Interviewer: The target is a DUF4174 domain-containing protein from Telluribacter.

Target sequence: MWIALIMMVWAGQEAPSLQSRIERMIWKNRIVLVYAPEEESDLLRAQKDILTSQPAELTDRDIVVIECVKDRLSMKDQGYLIRQFQSKPEAFGVWLIGKDGDLKLQSEHPVSMDKLMGLIDSMPMRRAEMKRHN

Starting minibinder: SARREAVRRGRAVLERYGIEAPPVDEEALDDLSDAEFERHLASLMTLAEDDERAVYELGGVLQDAADEDESGELRPIVDAAFRRWRAARRARQ

The predicted pose of the binder on its target:
């Protein structure tokens, strides 16, 4: 007895590198990059809870959150984090990348929504965005 | 071509912000090497860099042009141009 399984032929497209994902967002989005050495990190969970508590504030400021966990990263992407962001492979990290692609905040501890929004709202580019409202 | 469209859009941004750019032979853009075209795009960013709104909008139209290019050839050049411009800007500070 033969059961014919419908095999979905998924084109073997390589997922974009972390660097490519970030570079495509420059001038369009701000990025909150979050890194942890393991899935069960208390600091990762704390940061995710903070970021998901006020999703409208993220959307209003064009913020994309990128979560990185060591075991899910390719060697290429891990190397990129180390070189570009001075990531420590065994430590939690969070970074804010501005729309100009420059690093605006780095912390080894979770960052509050008030601190993220306050920092972003103080930036000249954010103030210009709010003035276009008029 | 994708190159000419990208440059045309970028130069339109410069014009909107009152930023003069050297004349360009649009047909010659297709004959540039990838490295030469990368430098051309970075030079447009440099022309705009003292006006934050202009550089923001210029970067945006170049991202759009790379996204719209079905050949995918423009994407790596635009990415390299942004890296080149950001590195050069940091060196000048």

Designer: All structures and binding changes here are computational predictions, not measurements.

Interviewer: Is predicted binding better after the binder edits R53G, D79E and R86P?

Designer: No, it's worse, and the model can't place the binder reliably. In the baseline, R86 on binder helix 5 reaches a target loop, hydrogen-bonding to G101's backbone and pairing with D102. Proline removes that charge and may distort the helix. D79E keeps a negative charge near target E23, while R53 has no stable contact to lose. Any of them could contribute.

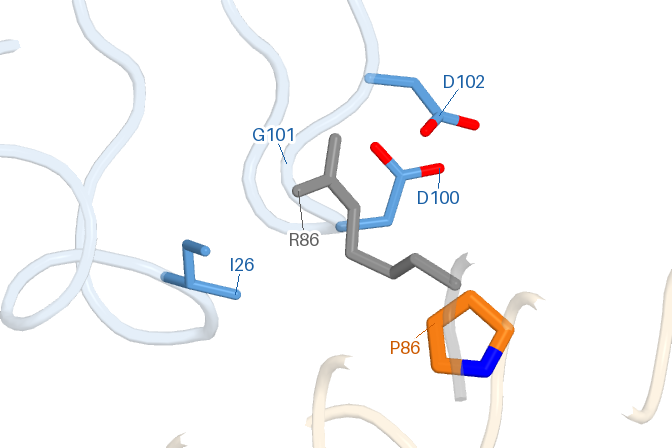
R86P beside target I26, D100, G101 and D102, with the old side chain gray, the new one orange and target residues blue. In every panel, a dashed line is a polar contact in that particular model; a bond that most other predictions lack is treated as absent in the text.

Interviewer: Do G60A, F82Y and R83H weaken predicted binding?

Designer: Yes, greatly, leaving no dependable pose. Binder G60 skims target W27 and K28, so even alanine may crowd them. Tyrosine adds a polar group where F82 rests against W27, and histidine, usually neutral, is a poor substitute in R83's salt bridge with target E23. Their effects can't be separated.

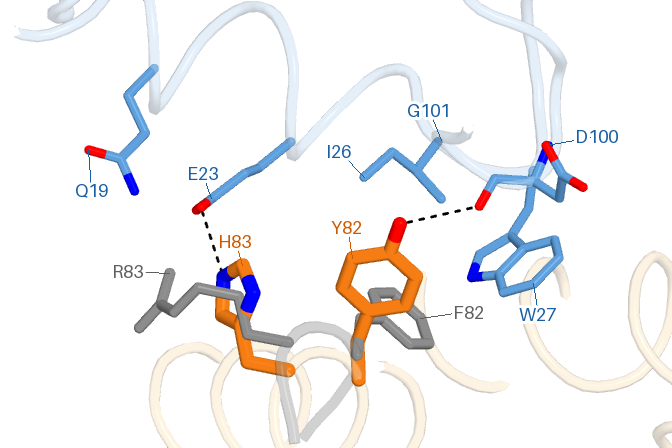
F82Y and R83H near target E23, I26 and W27.

Interviewer: Any predicted binding penalty from D64E with F82M?

Designer: Yes, a large one, and the placement becomes uncertain. D64, on binder helix 4, forms a salt bridge with target K28. Glutamate keeps the charge but may overshoot, while methionine replaces the flat ring beside target W27 with a flexible chain.

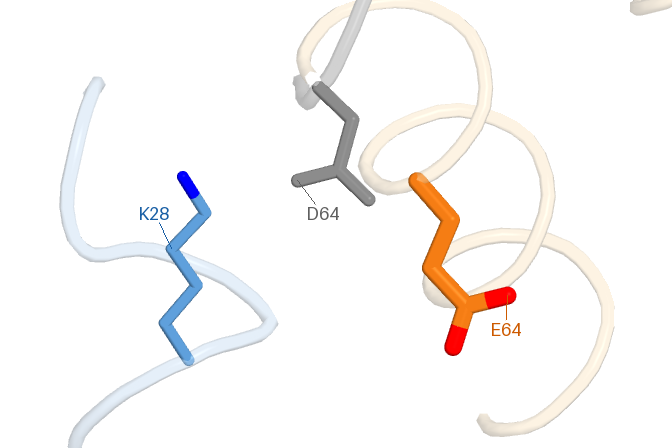
D64E beside target K28.

Interviewer: Is binding expected to be impaired by Q63M and F82L?

Designer: Yes, badly, with no trustworthy pose. Binder Q63 hydrogen-bonds to the backbone of target E23 and I26, which methionine's side chain can't reproduce. Leucine also removes the aromatic ring at 82, so either edit could be responsible.

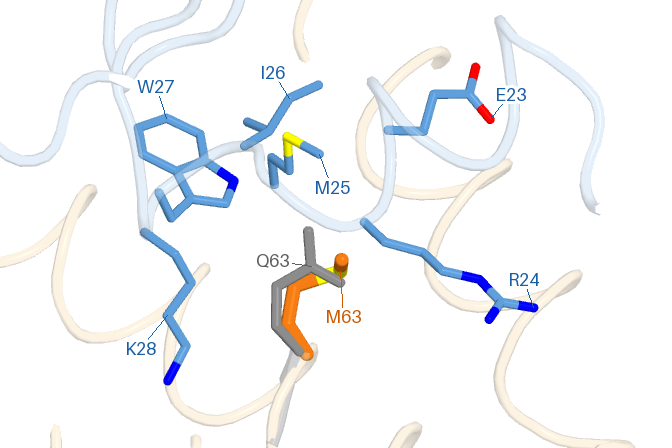
Q63M laid onto the earlier pose, near target E23, R24 and I26.

Interviewer: Is the R75E and R83S variant worth synthesizing for tighter binding?

Designer: No, it's predicted to bind far worse, and its position is unresolved. Binder R75 lies against target R24, so reversing its charge looks attractive, but it might disturb their packing. Meanwhile, serine at 83 gives up the salt bridge to target E23.

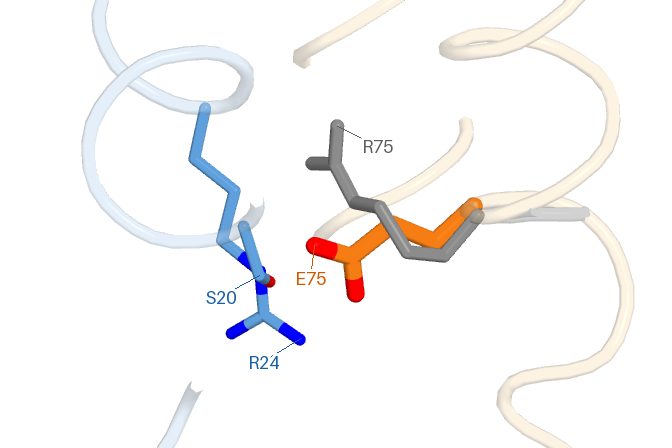
R75E laid onto the earlier pose, near target S20 and R24.

Interviewer: Does modelled binding improve after G59L and R89I?

Designer: No, it's much worse, without a settled pose. G59, on binder helix 4, just grazes target W27, and leucine may not fit there. Isoleucine on helix 5 also forfeits R89's salt bridge with target D102.

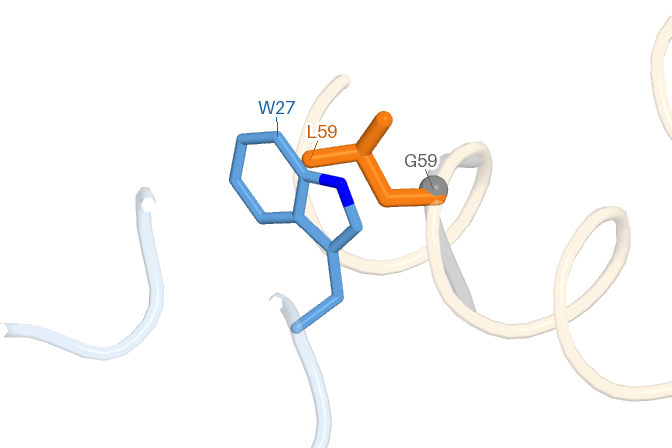
G59L laid onto the earlier pose, beside target W27.

Interviewer: Does R83S alone weaken predicted binding?

Designer: Yes, it does, and the binder's placement is again unreliable. Arginine both lies along target E23 and pairs with its charge. Serine is short and neutral, so I infer that this position benefits from reach and positive charge.

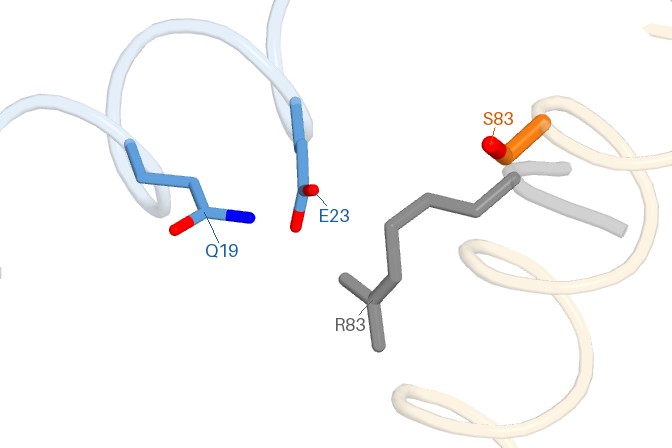
R83S near target Q19 and E23.

Interviewer: Any computed penalty from E52I with F82I?

Designer: Yes, a heavy one, and no clear pose emerges. Binder E52 rests against P124 and M125 on a target helix. Isoleucine seems compatible with those nonpolar residues, but it branches near the backbone and may fit awkwardly there, or in place of F82's ring beside target W27.

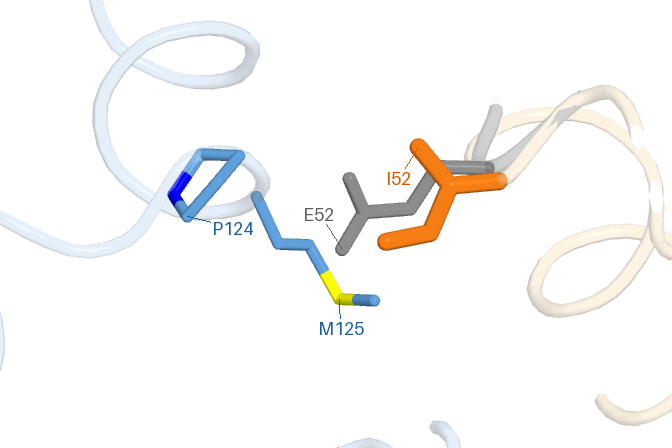
E52I laid onto the earlier pose, beside target P124 and M125.

Interviewer: Is predicted binding impaired by E52D, G60T and R75S?

Designer: Yes, severely, and the model can't settle on an arrangement. Aspartate shortens the reach toward target P124 and M125, threonine adds bulk near W27 and K28, and serine probably can't reach R24. Any benefit from removing R75's repulsion doesn't show in this combination.

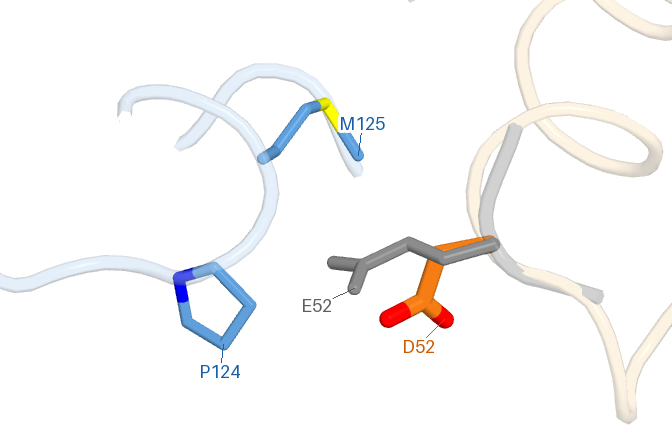
E52D laid onto the earlier pose, beside target P124 and M125.

Interviewer: Would R83K with R89S be worth making for tighter binding?

Designer: Yes, likely. It's predicted to bind better and becomes the baseline. Lysine preserves the salt bridge to target E23, though serine loses the one to D102. Elsewhere, binder E57 pairs with target R132, binder Q63 meets K28 and binder R86 meets W27, while binder Y56 loses its hydrogen bond to K99. Those adjustments may explain the gain, but neither edit can take the credit alone.

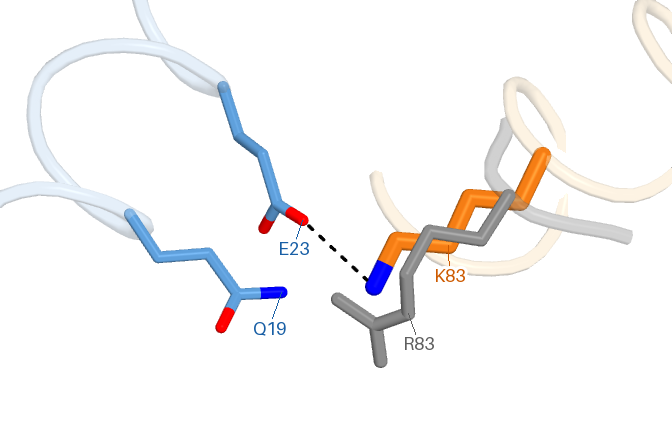
R83K near target Q19 and E23.

Interviewer: Is predicted binding better after Y17F, G59D and R90Q?

Designer: No, far worse, with the pose in doubt. Y17, on binder helix 1, only brushes target R132. Aspartate at 59 puts bulk and charge beside target W27, and glutamine removes R90's salt bridge to D102. Those two look more suspect, though that's inference.

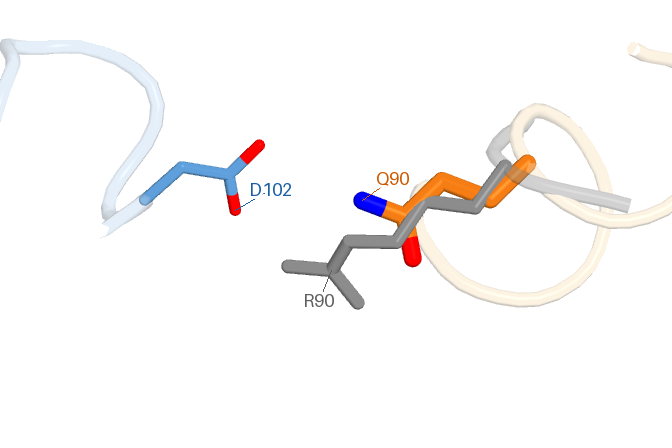
R90Q laid onto the earlier pose, beside target D102.

Interviewer: Do R53Q, D79H and S89R weaken modelled binding?

Designer: No, they strengthen it, and all carry into the new baseline. Binder Q53 touches target A128, as R53 does in the preceding baseline. Histidine at 79 replaces repulsion from target E23 with packing and hydrogen bonds, including to its backbone. Restored R89 pairs with target D100 and D102, despite nearby K104. Binder Y56 regains its bond to K99, while Q63 loses its bond to I26. The new polar contacts plausibly help, but their shares are unknown.

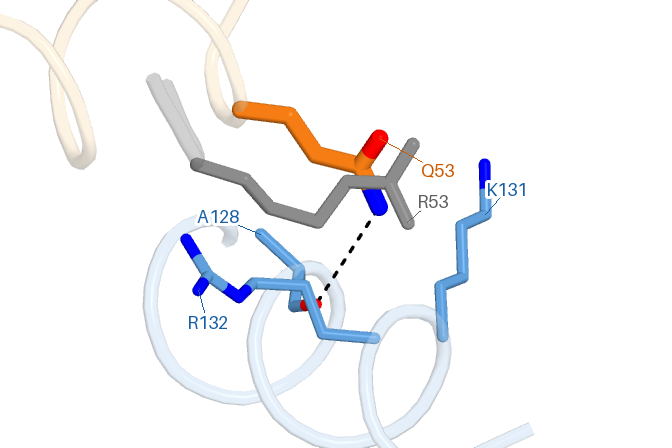
R53Q near target A128, K131 and R132.

Interviewer: Any predicted penalty from E52L?

Designer: Yes, a large one. Leucine touches target M125 as well as P124, where the baseline's glutamate meets only P124. But binder Q63 loses its hydrogen bonds to the backbone of target E23 and R24, and binder Y56 loses contact with E129. The added nonpolar contact seems to come at the expense of the fit elsewhere.

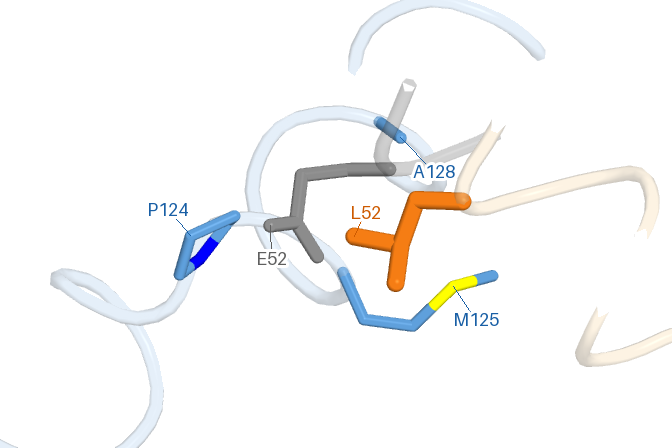
E52L near target P124, M125 and A128.

Interviewer: Is binding expected to be impaired by G59F?

Designer: Yes, drastically, and no credible pose remains. Phenylalanine might in principle stack with target W27, but glycine's lack of a side chain probably lets helix 4 approach that ring. Crowding would also fit the designs with leucine or aspartate here.

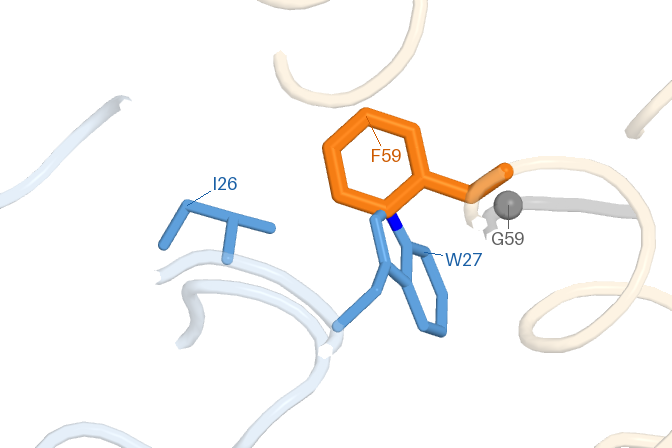
G59F laid onto the earlier pose, near target I26 and W27.

Interviewer: Is K83R worth synthesizing if I want tighter binding?

Designer: Yes, it's predicted to bind far better and becomes the baseline. By now, binder K83 has left target E23 and only skims target Q84. Arginine restores both packing and the salt bridge with E23, perhaps through its longer reach and broader charged tip. Binder Q63 recovers its bond to I26's backbone, and both Q63 and H79 meet target R24, although H79 gives up its bond to E23's side chain.

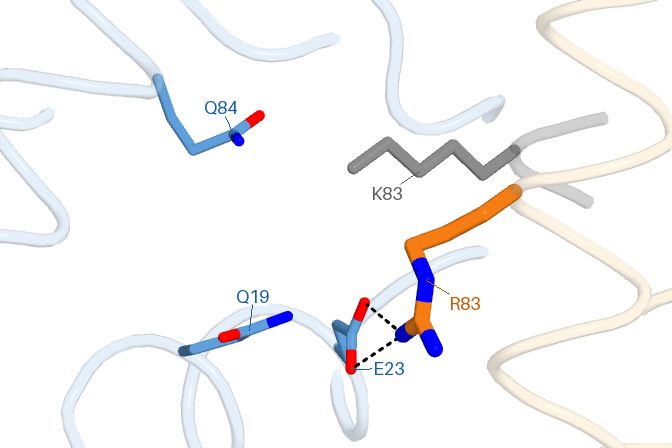
K83R near target Q19, E23 and Q84.

Interviewer: Is computed binding better after F82L and R86A?

Designer: No, it's much worse, and the binder shifts. Leucine still contacts target W27, but alanine can't replace R86's hydrogen bond to target D100's backbone or its packing against G101 and D102. Binder Y56 leaves target K99 and R132 for D100 and P124. Losing R86's hold on the loop may drive this, though F82L could contribute.

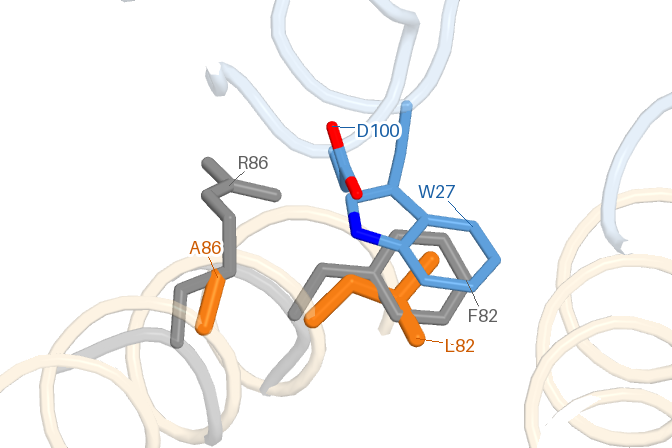
R86A and F82L near target W27 and D100, with the old binder laid onto the new pose.

Interviewer: Do M45K, E52L and Y56F weaken predicted binding?

Designer: Yes, they do. On binder helix 3, K45 keeps methionine's contact with target W27, and L52 again adds M125. F56 still touches target W27 and K99 but, lacking the hydroxyl, can't hydrogen-bond to K99, and it also loses M125 and R132. Binder H79 loses its bond to E23's backbone. The contacts don't explain why this fares less badly than E52L alone.

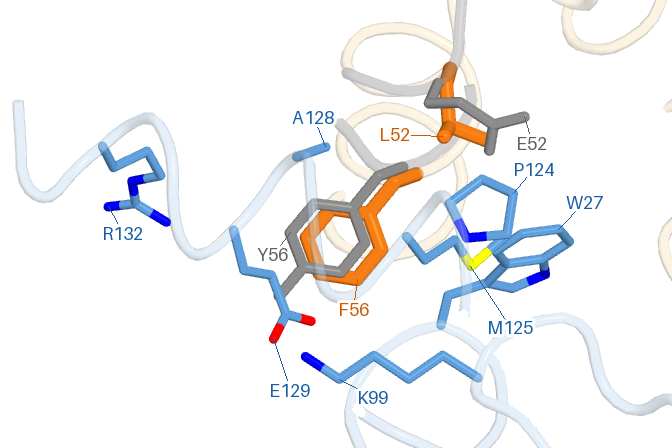
Y56F and E52L near target W27, K99, P124, M125 and R132.

Interviewer: Which design comes out best overall?

Designer: The baseline established by K83R. It has a confidently modelled interface and is predicted to bind far better than the start. With both R83 and R89 restored, it differs only by R53Q and D79H.

Final sequence: SARREAVRRGRAVLERYGIEAPPVDEEALDDLSDAEFERHLASLMTLAEDDEQAVYELGGVLQDAADEDESGELRPIVHAAFRRWRAARRARQ

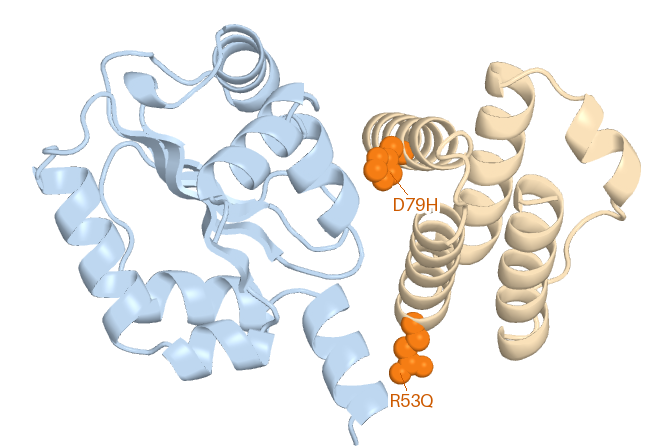
The final complex, with the target pale blue, the binder pale orange and side chains that differ from the start as orange spheres.

Interviewer: What does this target want from a binder?

Designer: The predictions favor surrounding target W27 with nonpolar and aromatic side chains, here binder M45, Y56, F82 and W85, while leaving room with glycine at 59 and probably 60. Every design replacing F82 fares much worse, though each carries other edits.

Around that center, they favor polar partners. Target E23 suits arginine at binder 83, the best-supported choice, and apparently histidine rather than an acid at 79. Binder Q63 bonds to the nearby target backbone, D64 pairs with target K28, and Y56's hydroxyl reaches K99. The acidic loop from D100 to D102 is met by binder R86, R89 and R90, although their individual importance is untested.

The predictions argue against bulk at 59, a short neutral residue at 83, and leucine in place of glutamate at 52, where extra nonpolar contact comes with lost hydrogen bonds elsewhere.